Target, a bacterial DUF2188 domain-containing protein: MPAQERPKLKVYEVAPDPKGGWRGAALGSSRAVAKGATKELVVKRTISAAKRQPAASVRIKGRDGRVQEERTYPRRADPSSSSR

Starting binder, a nanobody numbered sequentially along its chain: QVQLQESGGGLVQAGGSLRLSCAASGRTDDIALTGWFRQAPGKEREFVAAIDDLDGRTKYVDSVKGRFTISRDNSKNTVYLEMNSLKPEDTAVYYCGASEIFDEDYPGPSDYDYWGQGTQVTVSS

Backbone model:
Amino acid sequence: MPAQERPKLKVYEVAPDPKGGWRGAALGSSRAVAKGATKELVVKRTISAAKRQPAASVRIKGRDGRVQEERTYPRRADPSSSSR
Amino acid sequence: QVQLQESGGGLVQAGGSLRLSCAASGRTDDIALTGWFRQAPGKEREFVAAIDDLDGRTKYVDSVKGRFTISRDNSKNTVYLEMNSLKPEDTAVYYCGASEIFDEDYPGPSDYDYWGQGTQVTVSS
């Protein structure tokens, strides 16, 4: 059985909205998944959307357009694997 | 996708109460907002109330504040509208809508992705 492709990591971006406030969207999509006045609110809602994907990351930009943080999901920890 | 089914409508006398239910099935984890809208004959569909699936934040149109309560059950698959102190002007077909997109301003009906078929609420004087 060929295993040629793995599901792609779906990348979301949170950035200032040119119309004011903040906007979260998947890269390559014209439709936002979250809009709001504050970065914190939009990041929270964009993360919620990202968690619905099999694999996703959220790139969080500052007002200068630079990526300040990237979070990758799932963030599962395996609690049974404590080797220390 | 998401399917929505309303229930709980009916005929009630003014001052009475009804509880509407909006049961969601399918990819319900995709829902960011659930809202209730209503449409009276000859009028446009108007916003009544909405609830945020993550934080449980709510918003109401002014004419129903203090009388209507929107809530979500623990399963996150059913949203309710408890309607108290009903008035004849509340008579309408009530629609449940769901959006995959969060907008802090709780948008109008054109921004909702899924709809139920509606349930009639009739308030007699």

The site on the target spans a helix (L41, K44, R45, S48, R52), a strand (V33 to G36) and adjoining loop residues (R31, A32, A37, T38). The binder's CDR1 and CDR2 loops face the helix, while CDR3 runs along the strand. Nothing here is measured: every structure and outcome is computed. Each candidate carries edits to the template, the best binder so far.

Will R57Y, F102Y and D113Y let the binder engage the target more strongly? Binder R57 sits near the like-charged target R45, and D113 forms a salt bridge with target R31. F102 makes backbone hydrogen bonds to target V33 and K35 and packs against A34, L41 and R45.

Prediction: No, less strongly. No reliable pose emerges. Losing the salt bridge or adding a hydroxyl at 102 may outweigh any relief from repulsion.

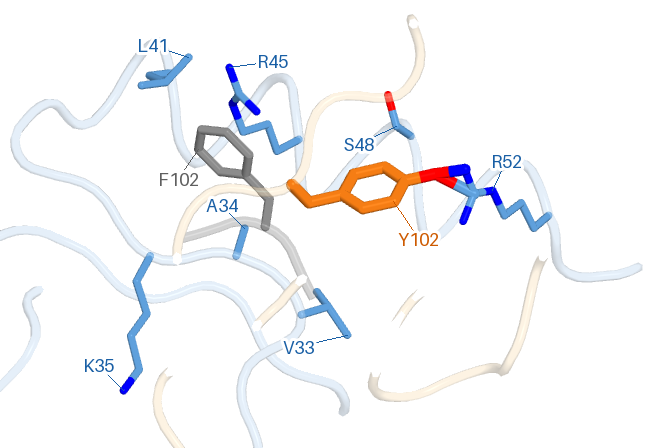
F102Y near target A34, L41 and R45, with the old side chain gray, the new one orange and target residues blue. In every panel, a dashed line is a polar contact in that particular model; a bond that most other predictions lack is treated as absent in the text.

Would a D30T variant outcompete the template for the target? Binder D30, in CDR1, rests against target R52 and forms a salt bridge with it.

Prediction: Yes, plausibly it would, and it becomes the template. T30 only grazes target R52, so the contacts do not explain the gain.

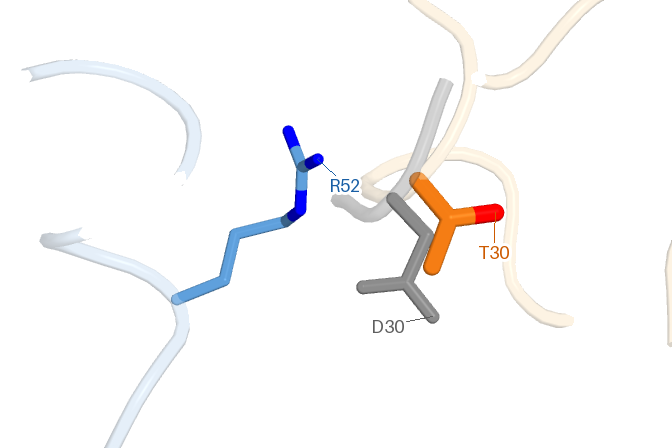
D30T beside target R52.

How does a candidate with L54F, I101V and E104Y stack up against the template? Binder L54 leans on target K44 and R45, and I101 on target R31, A32 and V33. E104 hydrogen-bonds to the backbone of target K35 and A37 and touches G36 and L41.

Prediction: Far behind it, with no dependable placement. Rings at 54 and 104 may fit poorly, but the effects cannot be separated.

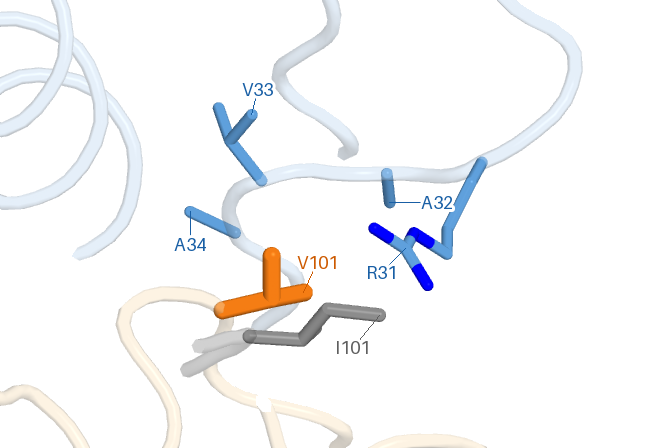
I101V beside target R31 to A34.

Do L54R, R57Q and I101L together increase binding, decrease it or leave it unchanged? Binder L54 contacts target K44 and R45, R57 lies close to target R45, and I101 covers target R31 to V33.

Prediction: Greatly decreased, and the pose is uncertain. Arginine at 54 would face positive side chains, and leucine changes the shape at 101; either could hurt.

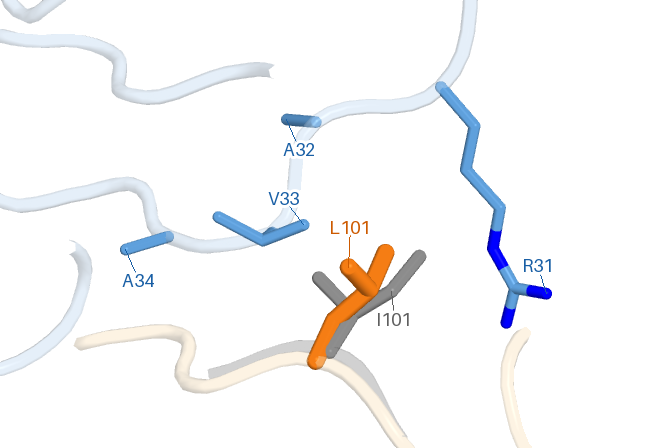
I101L near target R31 to A34, with the variant laid onto the template's pose.

Will D29F, T30S and D52I tighten the binder's hold? Binder D29 hydrogen-bonds through its backbone to target R52, which T30 only brushes. Binder D52 pairs with target R45.

Prediction: No, the hold is far weaker, and no clear pose is found. Isoleucine cannot replace the salt bridge to target R45, a possible cause among these edits.

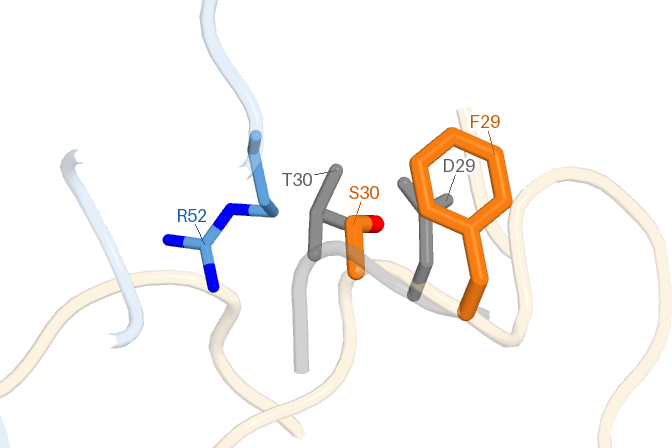
D29F and T30S near target R52, with the variant overlaid on the template's pose.

Would a candidate with D29R, D55E and D103Y outcompete the template? Binder D29 has its backbone bond to target R52, D55 forms salt bridges with target K44 and R45, and D103 both touches and pairs with target K35.

Prediction: Yes, plausibly, and all three edits carry forward. E55 keeps its salt bridges and packs against target K44, Y103 lies on target K35, and R29 scarcely reaches target R52. Binder E104 gains hydrogen bonds to target T38, and D52 gains packing on target R45, while I101 leaves target V33. Glutamate's longer reach may help, though no edit can be credited alone.

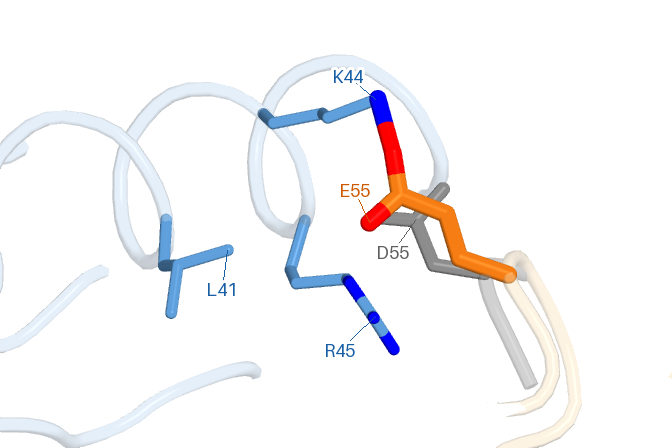
D55E beside target L41, K44 and R45.

Where do L54K, R57I and F102L leave the binder relative to the template? Binder L54 rests on target K44 and R45, with R57 near the latter. F102 bonds to the target strand's backbone and packs against A34 and R45.

Prediction: Far behind, without a settled pose. Lysine adds positive charge opposite a positive helix, and leucine lacks the broad face of phenylalanine; both may contribute.

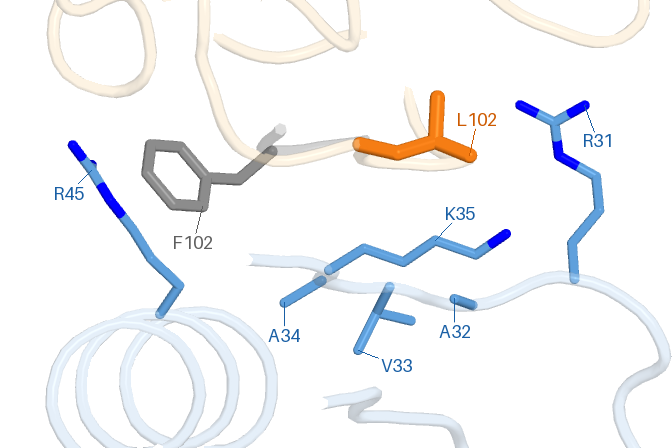
F102L near target V33, A34, K35 and R45.

Is binding increased, decreased or unchanged by I101L with E104Y? Binder I101 touches target R31 and A32. E104 nestles against target G36, T38 and L41 and hydrogen-bonds to K35, A37 and T38.

Prediction: Sharply decreased, with no trustworthy pose. Tyrosine probably cannot reproduce the way a carboxylate accepts hydrogen bonds from this loop, and the leucine may add to the cost.

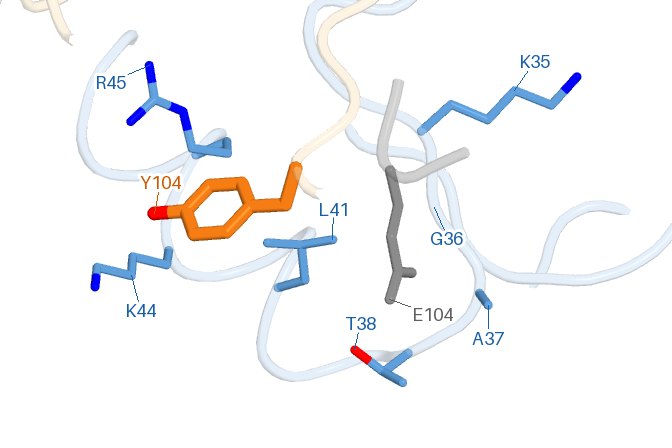
E104Y near target K35 to T38 and L41.

Will I101F, F102Y and E104D make the binder engage more strongly? These CDR3 residues of the binder contact, in turn, target R31 and A32, the target strand and R45, and the stretch from target K35 to T38.

Prediction: No, far less strongly, and the placement is unresolved. Two larger side chains and a shorter one may together spoil the loop's fit along the strand.

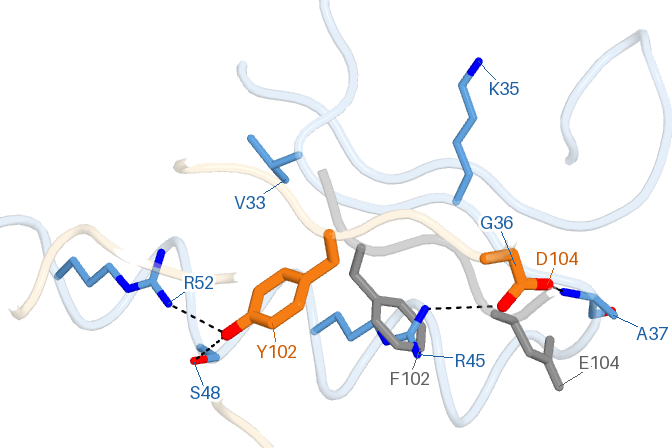
F102Y and E104D near target V33, K35, G36, A37 and R45.

Would a variant with R57T, I101E and E104F win the target from the template? Binder R57 neighbours target R45, I101 sits against target R31 and A32, and E104 bonds to target K35, A37 and T38.

Prediction: No, it would plausibly lose by a wide margin. No firm pose results. Phenylalanine cannot make the side-chain hydrogen bonds at 104, and glutamate may be a poor substitute for nonpolar packing at 101.

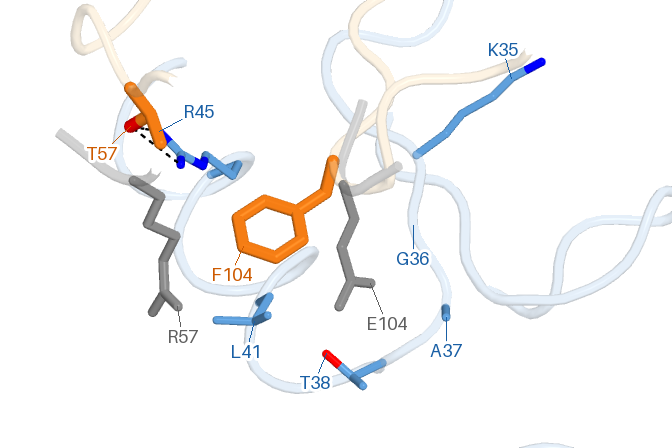
E104F and R57T near target A37, T38, L41 and R45.

How does E104D alone compare with the template? Binder E104 packs against target G36, T38 and L41 and hydrogen-bonds to K35, A37 and T38.

Prediction: Far behind it. D104 keeps the hydrogen bonds but stops packing on target T38. Binder D52 loses its salt bridge and packing with target R45, and R57 is no longer near that residue. The shorter side chain may keep its bonds only by shifting the binder at CDR2's expense, so length appears to matter as well as charge.

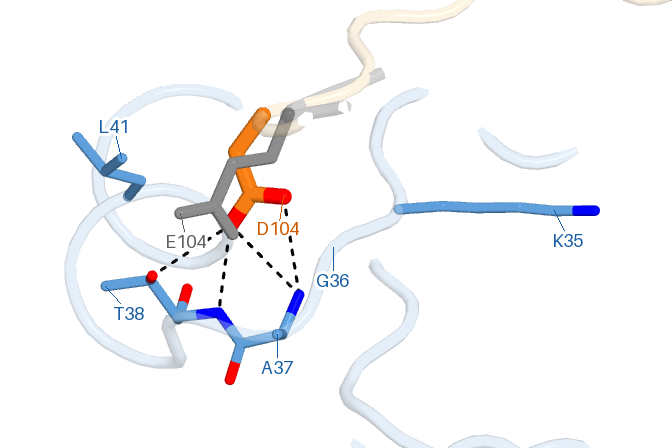
E104D beside target K35 to T38 and L41.

Does I101L alone increase binding, decrease it or leave it unchanged? Binder I101 lies against target R31 and A32.

Prediction: Greatly decreased, with no convincing pose. Leucine matches isoleucine in size but branches farther from the backbone. Branching at the beta carbon may hold this stretch extended against the strand. This edit could also account for the earlier losses that include it.

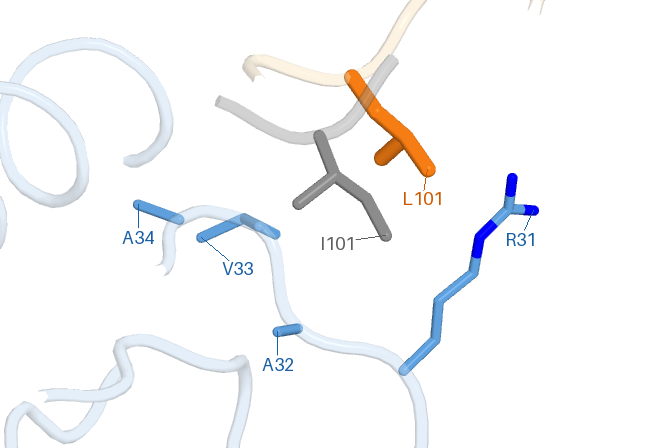
I101L beside target R31 to A34.

Will L33I with I101V strengthen the binder's engagement? Binder L33, in CDR1, has no lasting contact with the target, while I101 touches target R31 and A32.

Prediction: Yes, and this candidate becomes the template. V101 keeps the same partners, binder I33 stays off the interface, and R57 is no longer close to target R45. Valine's tolerance fits a preference for beta branching, though either edit could supply the gain.

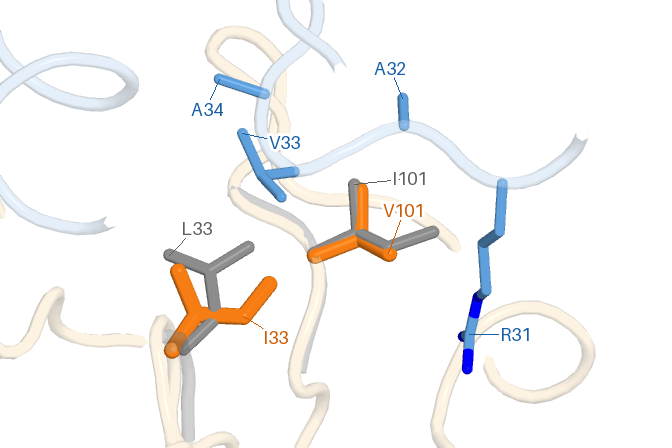
I101V and L33I, with target R31 to A34.

Would a candidate with D53Y, E100R and D111A outcompete the template? Binder D53 forms a salt bridge with target R45, E100 skims target R31 and V33, and D111 makes no consistent contact.

Prediction: Yes, plausibly, and all three edits are kept. Y53 has no stable partner, R100 approaches the like-charged target R31, and A111 just brushes it. Binder E55 takes over packing on target R45 from D52. With a salt bridge gone and like charges together, the contacts leave the gain unexplained.

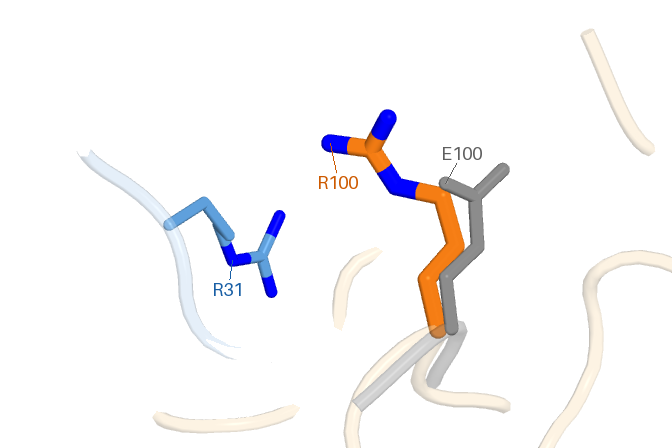
E100R beside target R31.

How does a variant with L54F, R57L and F102L stack up? Binder L54 now packs against target K44, R45 and S48, and R57 against target L41. F102 bonds to the target strand and rests on A34 and R45.

Prediction: Far behind the template, with no assured pose. Swapping leucine and phenylalanine preserves nonpolar character, which suggests that shape matters, although R57L may share the blame.

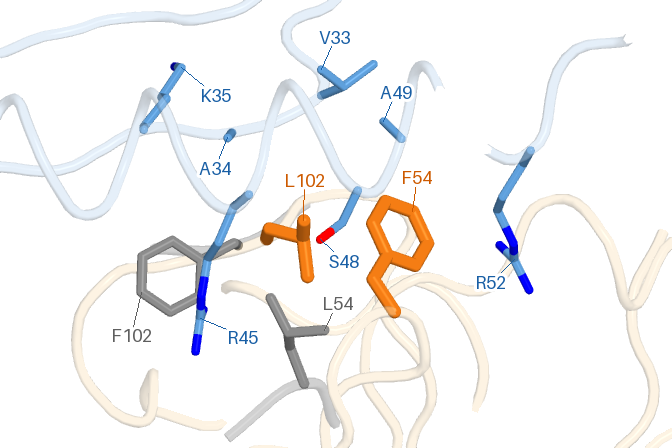
F102L and L54F near target A34, R45, S48 and R52.

Is binding increased, decreased or unchanged with D52W, V101Q and E104L? Binder D52 pairs with target R45, V101 contacts target R31 and A32, and E104 bonds to target K35, A37 and T38.

Prediction: Steeply decreased, and the binder finds no definite position. It gives up a salt bridge, beta branching and a hydrogen-bonding carboxylate at once, and any of these could matter.

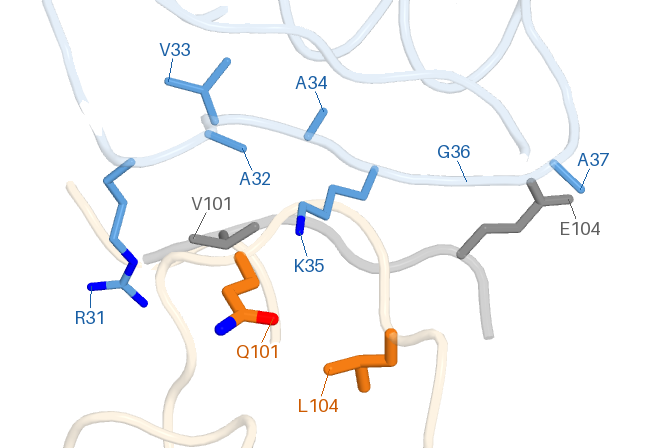
E104L and V101Q near target R31 to A37, with the variant placed on the template's pose.

Will L54M and R57E let the binder engage more strongly? Binder L54 sits on target K44, R45 and S48, and R57 on target L41.

Prediction: No, far less strongly. M54 contacts target S48 and R52, farther along the helix. E57 pairs with target R45, but binder E55 loses that salt bridge. New contacts from binder R29, R100 and F102 to target R52, R31 and L41, respectively, do not compensate. The binder seems to shift, trading one ion pair for another.

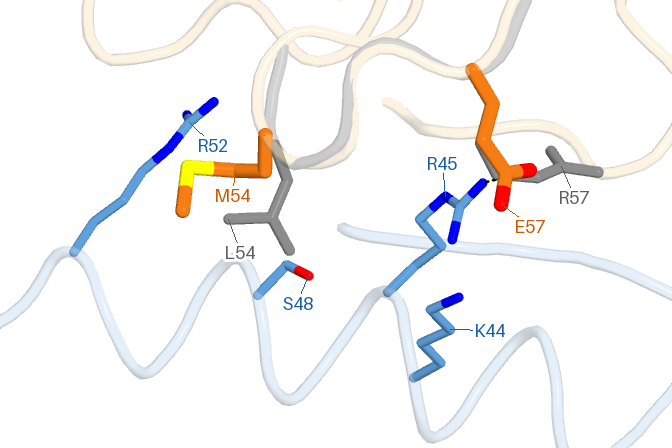
L54M and R57E near target K44, R45, S48 and R52, with the old binder laid onto the new pose.

Would a candidate with R29S, R100I and F102Y outcompete the template? Binder R29 and R100 lie near the like-charged target R52 and R31, respectively. F102 bonds to the backbone of target V33 and K35 and packs against A34 and R45.

Prediction: No, it would plausibly lose heavily. S29 and I100 make only glancing contacts, Y102 keeps the same partners, and binder E55 stops packing on target R45. The added hydroxyl may be unwelcome, but the contacts explain little of so large a drop.

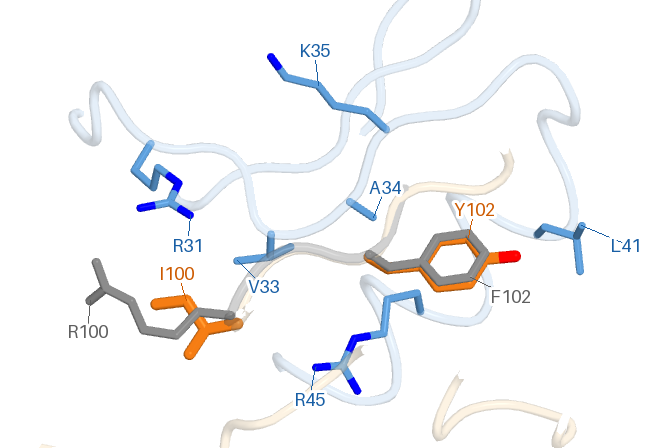
F102Y and R100I near target R31, V33, A34, K35 and R45.

The best design carries D29R, D30T, L33I, D53Y, D55E, E100R, I101V, D103Y and D111A. Its modelled interface is confident, and it is predicted to bind far better than the starting binder.

Final sequence: QVQLQESGGGLVQAGGSLRLSCAASGRTRTIAITGWFRQAPGKEREFVAAIDYLEGRTKYVDSVKGRFTISRDNSKNTVYLEMNSLKPEDTAVYYCGASRVFYEDYPGPSAYDYWGQGTQVTVSS

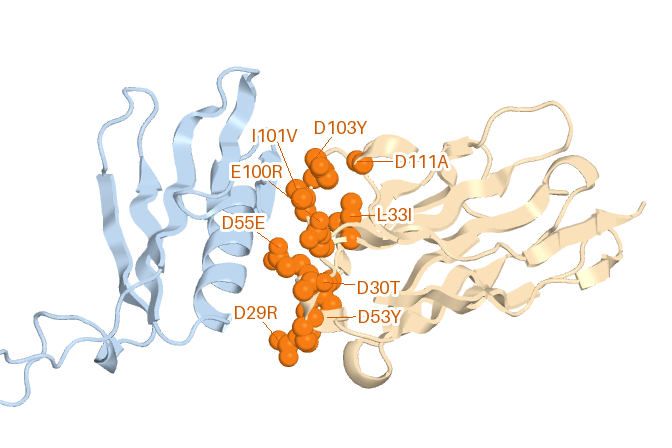
The final complex, with the target pale blue, the binder pale orange and side chains that differ from the start as orange spheres.

For this target, the predictions favor a CDR3 that pairs backbone to backbone with the strand at V33 and K35. The binder does best with beta-branched valine or isoleucine at 101, phenylalanine at 102, and glutamate at 104 reaching target A37 and T38. Its Y103 rests on target K35, and its D113 pairs with target R31. Against the helix, the predictions favor binder acids at 52 and 55 for target K44 and R45, with leucine at 54 and arginine at 57. The evidence is clearest at 101 and 104, where single edits were tested; support for the other interface positions just named comes from combined edits.

The predictions argue against leucine at 101 and aspartate at 104, however conservative those edits look, and every candidate that replaces binder D52, L54, R57 or F102 fares worse. They also caution against simply adding acids to match a positive surface: the favored design gives up several salt bridges and tolerates arginines near target R31 and R52.